# Substitution trials on a minibinder against Cohnella RadC

The target was the DNA repair protein RadC from Cohnella.

Target sequence: MLKINHCIPKRVDVVKVKLVREKSFLSLQNVGSPEEAHQLLRKFIQFELDREYFLLLCLDTKNRPTTIQVIAVGTLDSVLIHPREVYKTAILANAASIICAHCHPSGDPEPSPEDLKITRRLMRTGTIIGISLLDHLILGTDNNYISFKETGLMELQNPPNSGK

Starting binder sequence: MSREEYEERLRRAIEAGDAEEVARVLREMFEDLGAPSVAVVFKRPDGTTRKAYALGEGNPEVAAKNRLRRAKESTEIVEIRYR

Folding the sequences together gives this model.
Amino acid sequence: MLKINHCIPKRVDVVKVKLVREKSFLSLQNVGSPEEAHQLLRKFIQFELDREYFLLLCLDTKNRPTTIQVIAVGTLDSVLIHPREVYKTAILANAASIICAHCHPSGDPEPSPEDLKITRRLMRTGTIIGISLLDHLILGTDNNYISFKETGLMELQNPPNSGK
Amino acid sequence: MSREEYEERLRRAIEAGDAEEVARVLREMFEDLGAPSVAVVFKRPDGTTRKAYALGEGNPEVAAKNRLRRAKESTEIVEIRYR
């Protein structure tokens, strides 16, 4: 009986995965409220809002900030964010939870329909992955911001119990 | 009810500290006017402003409690806005 071997050798890479630290700063601030998250994020970013930034803040189990990343920098009326870009860093940083933020070049933190859409996508992804999105902040001028947590939107990612 | 009537009712509920009435007005505004959001702009003692938002897709009871917390930190309501 003739044995036919159809195996073509395939390259199998052996890899490691890690985050590369760009820089660091010290923080004494735990992030237990939207106001505390806002203060930390303002300290991190320079306040020139000529384009949109999307920021990821990773927290440990005690709500201490561990990692900040600029996920995207867009043109004045667009930022393209996919949950994979947010959560790959969150996973690699061993985040217990995350907070996201972005700014509007107009200086008005009023949520857009696109802001609601991406927030809900990130909430659903976080529930599946087990890294909760605690809040999404939109930063405006004059130290103004919106917290989606303060609107009650974030409550959907914490299912009430398994019996329902 | 008109936009202006809802705004006046919301202002009165916030000034009275009535969380249940604030939530009720917000719910009715979203249902009746169809607006996706309502913002209340508060003026703080240091002269700065703070915006507090309620979303039609949010939870009006949570938004109401946050409205009242912001009101306690503030000297006046500068504006009520919705779209």

All structures and outcomes here were predicted by computation, and no binding was measured.

## Trial 1: K51->Q + R81->E

With K51->Q + R81->E, the modelled interaction became much weaker than in the starting design, which remained the parent sequence. Binder K51, on strand 2, had formed a salt bridge with target D108, and binder R81, on strand 3, another with target E110. The variant had no reliable placement. Removing positive charge opposite this acidic target loop was a likely cause, though neither substitution was tested alone.

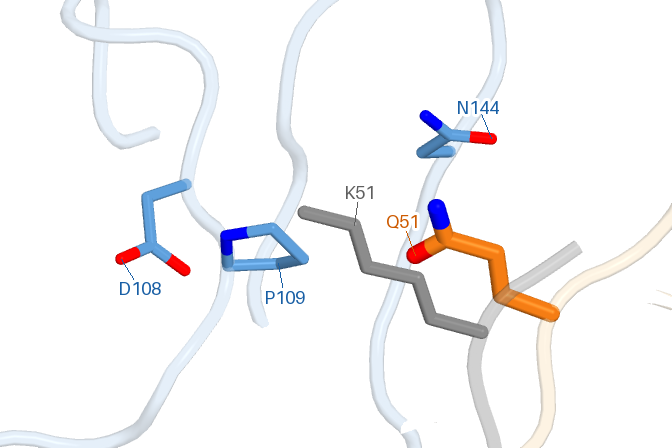
Binder K51->Q near target D108, P109 and N144, with the old side chain gray, the new one orange and target residues blue. Only one of the repeated predictions is pictured each time, with dashes for its possible hydrogen bonds; some don't hold up in repeat predictions, and the text doesn't count them.

## Trial 2: N59->D + A63->K

N59->D + A63->K was predicted to be severely damaging. Binder loop residue N59 had made a backbone-to-backbone hydrogen bond with target T151, rested against target G152 and hydrogen-bonded to target E155. Binder A63, on helix 3, had only grazed target E150 and T151. No dependable complex emerged. Aspartate may have repelled E155, or lysine may have been too large for its site.

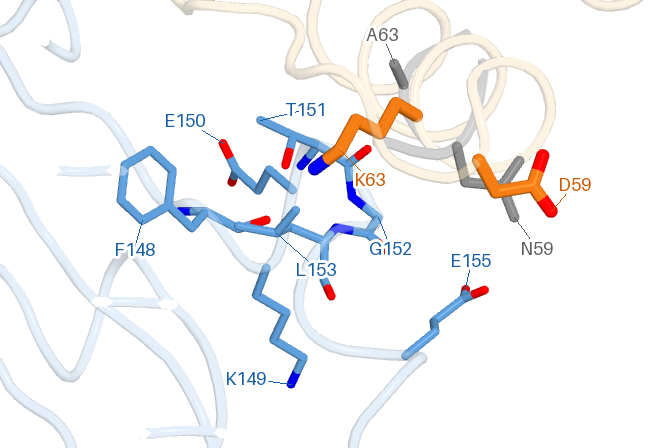
Binder N59->D + A63->K, overlaid on the parent's pose, near target E150, T151, G152 and E155.

## Trial 3: G58->S

The modelled interface deteriorated sharply with G58->S. This binder loop glycine had lightly brushed target T151, G152 and L153, and with serine the binder's position became uncertain. Such faint contacts explained little. Glycine permits backbone angles that other residues adopt poorly, so the loop may have depended on it for its shape.

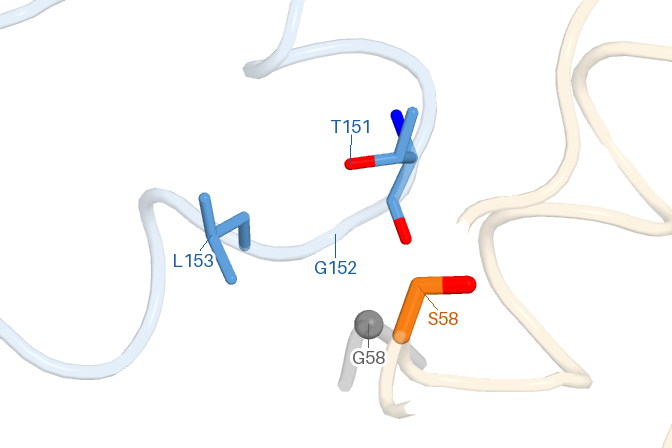
Binder G58->S, overlaid on the parent's pose, beside target T151, G152 and L153.

## Trial 4: A63->S

A63->S was predicted to be tolerated, with essentially no change, and was not kept. Where alanine had scarcely reached target E150 and T151, serine hydrogen-bonded to the T151 backbone. Binder Y53 also gained a hydrogen bond to target D108. New hydrogen bonds often only repay the cost of taking polar groups out of water, which may have happened here.

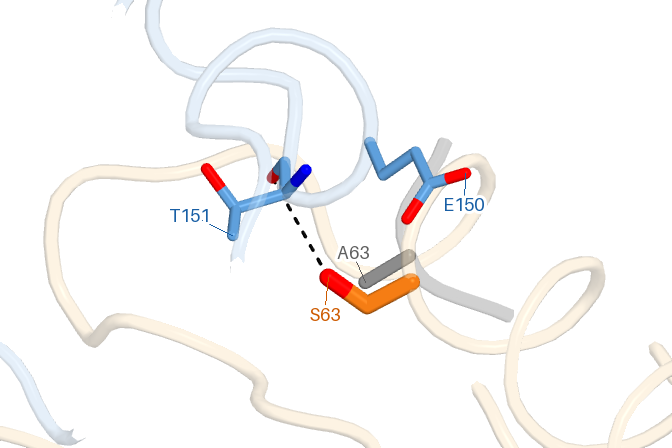
Binder A63->S beside target E150 and T151.

## Trial 5: V62->Y

V62->Y was expected to hurt badly. The valine, on binder helix 3, had nestled against target T151 and G152, whereas the tyrosine variant found no convincing binding mode. Because glycine lacks a side chain, a partner can sit close to its backbone, and this may have left too little room for an aromatic ring.

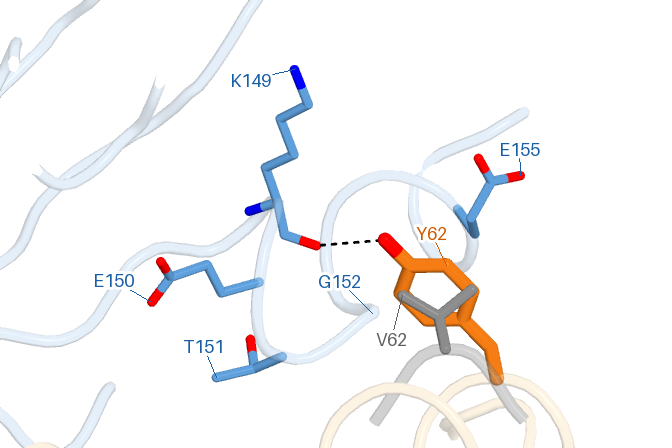
Binder V62->Y near target E150, T151 and G152.

## Trial 6: V62->E

V62->E made the modelled interaction far weaker. The valine's fit against target T151 and G152 gave way to an ill-defined complex. Glutamate would bring negative charge near target E150 and E155. Taken with the tyrosine result, this suggested that the site suited a compact, nonpolar side chain.

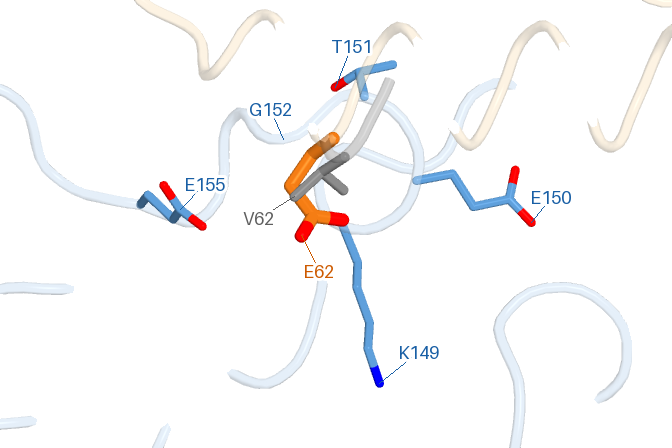
Binder V62->E near target E150, T151, G152 and E155.

## Trial 7: E57->Y

The prediction for E57->Y was strongly damaging. Binder loop residue E57 had formed a salt bridge with R120 on a target helix, and the variant could not be placed with confidence. Tyrosine can hydrogen-bond but carries no charge to match arginine, so losing the ion pair was a plausible cause.

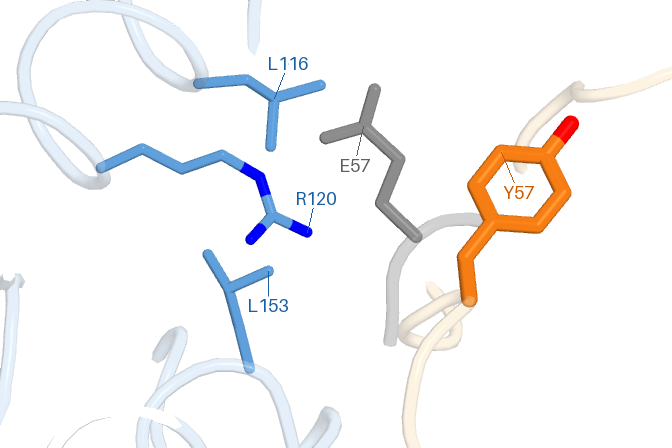
Binder E57->Y, overlaid on the parent's pose, near target L116, R120 and L153.

## Trial 8: N59->F

After N59->F, the modelled interface deteriorated greatly. Asparagine had tied the binder loop to target T151, G152 and E155, and no trustworthy arrangement replaced those contacts. Phenylalanine, like the aspartate in trial 2, cannot donate a side-chain hydrogen bond. Its bulk may also have disturbed the backbone pairing with T151.

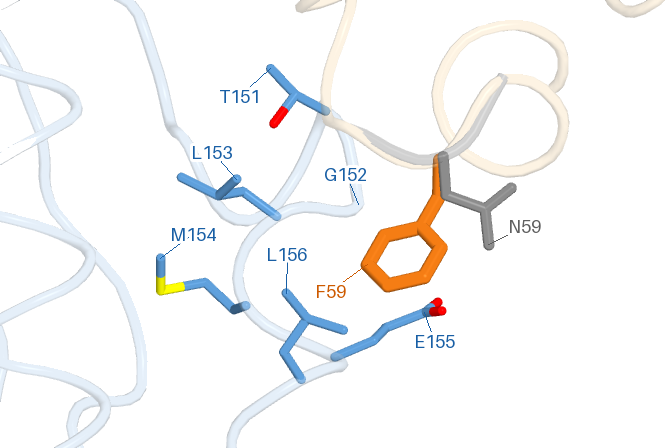
Binder N59->F, overlaid on the parent's pose, near target T151, G152 and E155.

## Trial 9: R83->L

R83->L led to a much weaker modelled interaction. The binder's last residue, on strand 3, had made a salt bridge with target D108 and lain against target E110. With leucine, the prediction did not settle on a clear complex. A nonpolar side chain offers nothing to neutralize these carboxylates, and the result pointed, as trial 1 had, to a need for positive charge here.

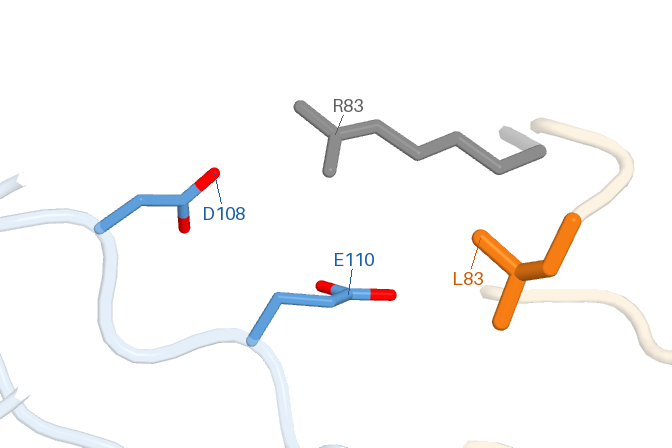
Binder R83->L beside target D108 and E110.

## Trial 10: N66->K

N66->K was predicted to do substantial damage. On binder helix 3, asparagine had leaned on target E150 and hydrogen-bonded to its backbone, while the lysine variant lacked a credible placement. Lysine beside glutamate might look attractive, but binder R69 and R70 already paired with E150. Another long, positive side chain may have crowded and repelled them.

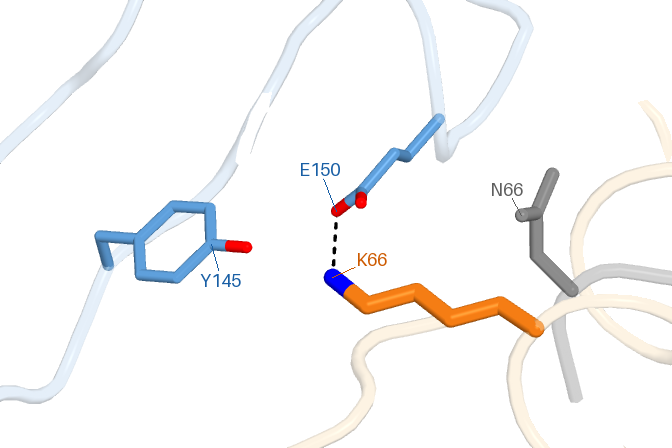
Binder N66->K near target Y145 and E150.

## Trial 11: P36->K

The modelled interaction got stronger with P36->K, and this variant became the parent sequence. Neither residue at this position on binder strand 1 made a lasting contact with the target, but binder K51 gained a backbone hydrogen bond to target N144. The benefit was presumably indirect. Proline restricts the backbone and lacks an amide hydrogen, so replacing it may have let the sheet settle more favorably.

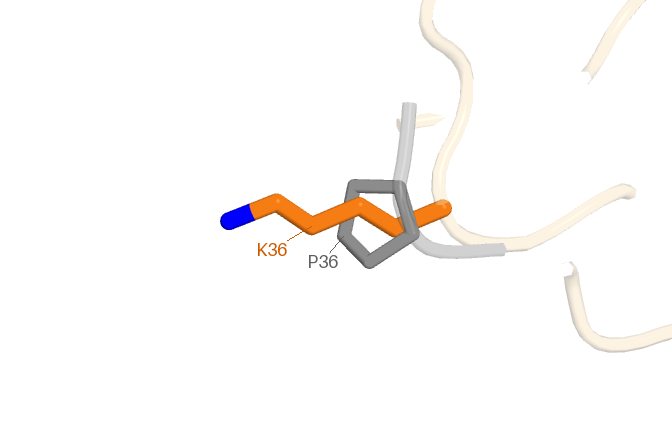
Binder P36->K, with no target residue close enough to draw.

## Trial 12: R50->M + A63->E

R50->M + A63->E was expected to hurt considerably and was dropped. In the parent sequence, R50 on binder strand 2 had both packed against and hydrogen-bonded to target Y145, while binder A63 had just skimmed target E150 and T151. The variant's binding mode was unresolved. Methionine lacks arginine's hydrogen-bond donors, and glutamate could have repelled E150, but the two effects could not be separated.

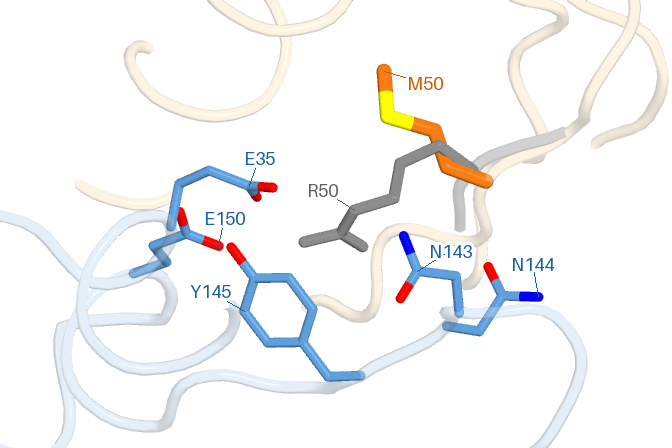
Binder R50->M, overlaid on the parent's pose, near target E35, N144, Y145 and E150.

## Trial 13: F30->A + S74->A

With F30->A + S74->A, the modelled interface deteriorated severely. Neither F30, on binder helix 2, nor S74, in a binder loop, had consistently touched the target, yet the variant had no reliable position on it. The contacts did not explain this. One possibility was that removing the large phenylalanine ring loosened the binder's own fold, although the loop substitution could also have contributed.

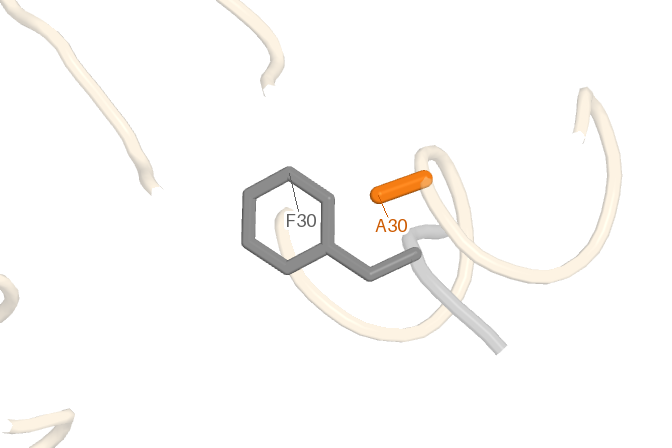
Binder F30->A, overlaid on the parent's pose, with no target residue close enough to draw.

## Trial 14: T49->K + R70->Y

T49->K + R70->Y left the modelled interaction about as strong as before, and the parent sequence was retained. On binder strand 2, T49 had grazed target N144, whereas lysine held no regular contact. On binder helix 3, R70 had formed salt bridges with target E35 and E150 and a hydrogen bond to target Y145. Tyrosine instead lay against E150 and hydrogen-bonded to it.

Elsewhere, binder K51 lost its backbone hydrogen bond to target N144, while binder R44 and R50 gained salt bridges with target E35 and E150, respectively. These arginines may have compensated by taking over R70's acidic partners.

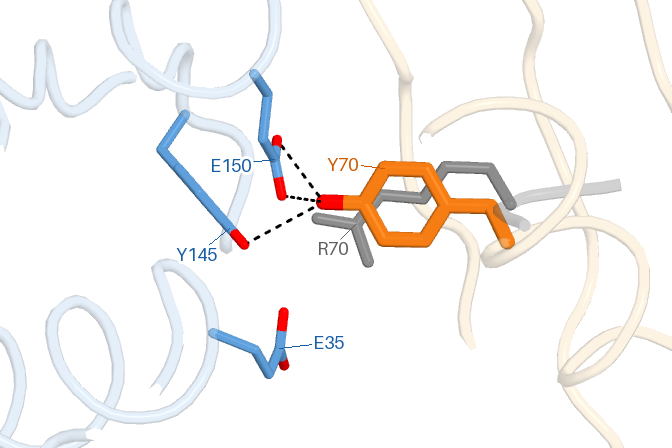
Binder R70->Y near target E35, Y145 and E150.

## Trial 15: R67->F + E79->K

R67->F + E79->K was predicted to be advantageous, and both substitutions joined P36->K in the parent sequence. Neither binder position, 67 on helix 3 or 79 on strand 3, had a persistent target contact before or after. Binder N66 lost its hydrogen bond to the backbone of target E150, so the contacts did not account for the gain. Altered packing or charge distribution within the binder was possible, and neither substitution could be credited alone.

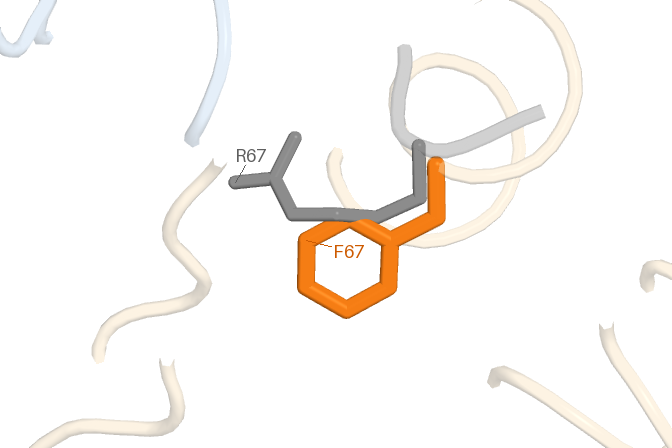
Binder R67->F, with no target residue close enough to draw.

## Trial 16: Y53->R

Y53->R greatly weakened the modelled interaction and was not kept. On binder strand 2, arginine still lay against target P109 and I146, as tyrosine had. However, binder L55 shifted from target F148 to L153, binder E57 lost its salt bridge with target R120, and binder R83 no longer rested on target E110. A flexible, charged side chain seemed a poor replacement for a ring on this nonpolar patch, and may have changed how the whole binder sat.

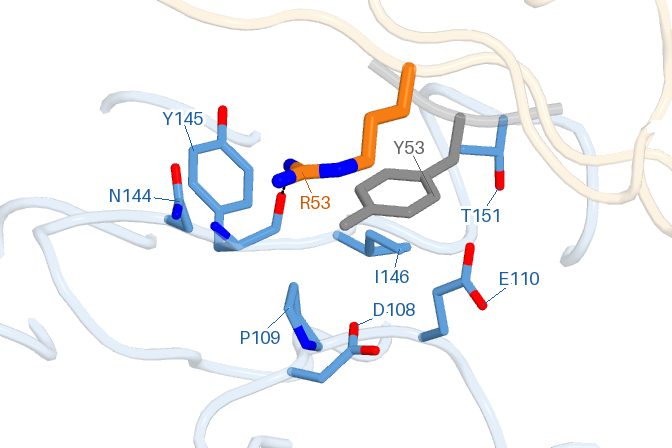
Binder Y53->R near target P109, E110, Y145 and I146.

## Trial 17: V41->S

The modelled interface improved with V41->S, which was carried into the parent sequence. Neither valine nor serine at this site on binder strand 1 engaged the target steadily, so the contacts offered no explanation. The smaller, polar side chain may have subtly adjusted the sheet that presented the binding residues.

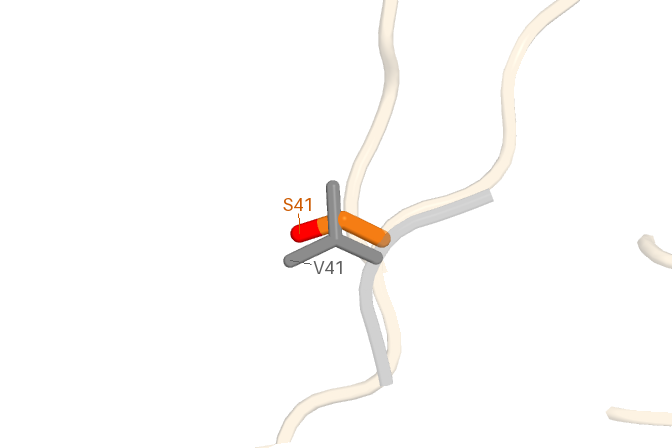
Binder V41->S, with no target residue close enough to draw.

## Trial 18: Y53->N

Y53->N was expected to hurt, and the parent sequence stood. Binder Y53 had covered target P109, Y145 and I146, but asparagine reached only I146. Binder L55 gained contact with target L153, while the salt bridge from binder E57 to target R120 and the packing of binder R83 against target E110 were lost. The same losses had followed Y53->R, suggesting that the ring helped position contacts well beyond its own.

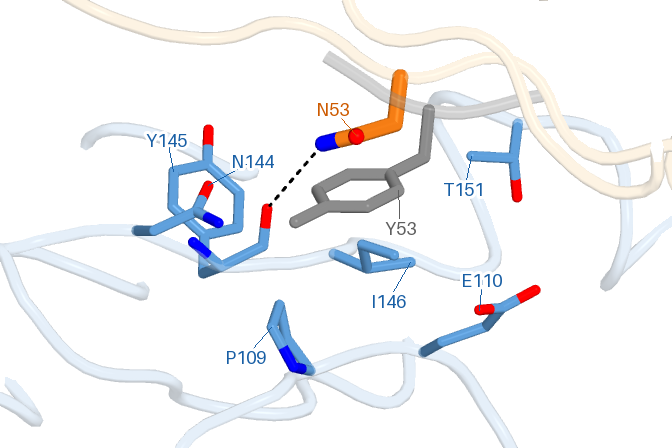
Binder Y53->N near target P109, Y145 and I146.

## The resulting sequence

The best design carried P36->K + V41->S + R67->F + E79->K. Its modelled interaction was much stronger than that of the starting design, and its interface was predicted with confidence.

Final binder sequence: MSREEYEERLRRAIEAGDAEEVARVLREMFEDLGAKSVAVSFKRPDGTTRKAYALGEGNPEVAAKNFLRRAKESTEIVKIRYR

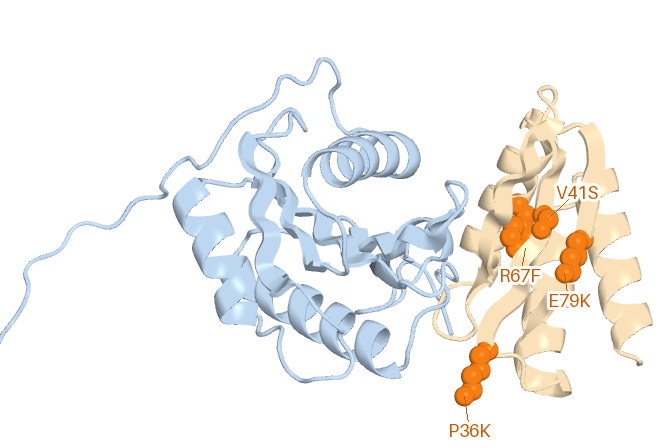
The whole final complex, with the target pale blue, the binder pale orange and the side chains that differ from the start as orange spheres.

## What the predictions favored against RadC

At the center, the predictions favored an aromatic ring at binder position 53, over target P109, Y145 and I146. Beside it, binder L55, which was never varied, covered target P111, I146, F148 and T151, and binder K51 made a backbone hydrogen bond to target N144.

Around this center they favored complementary charges: binder R83 facing target D108 and E110, binder E57 facing target R120, and binder R69 and R70 facing target E150. Tyrosine was tolerated at position 70 in a double substitution where other arginines picked up the salt bridges.

Along target E150 to G152, they favored compact, uncharged binder residues: glycine at 58, asparagine at 59 and 66, valine at 62, and alanine or serine at 63. The changes to avoid were added bulk or charge along this stretch, removal of the charges at 57 and 83, and replacement of the ring at 53 with a nonaromatic polar side chain.

Every predicted gain came from positions without steady target contacts, although F30->A + S74->A showed that such positions were not automatically safe. Overall, the predictions favored preserving the contact residues and adjusting the scaffold around them.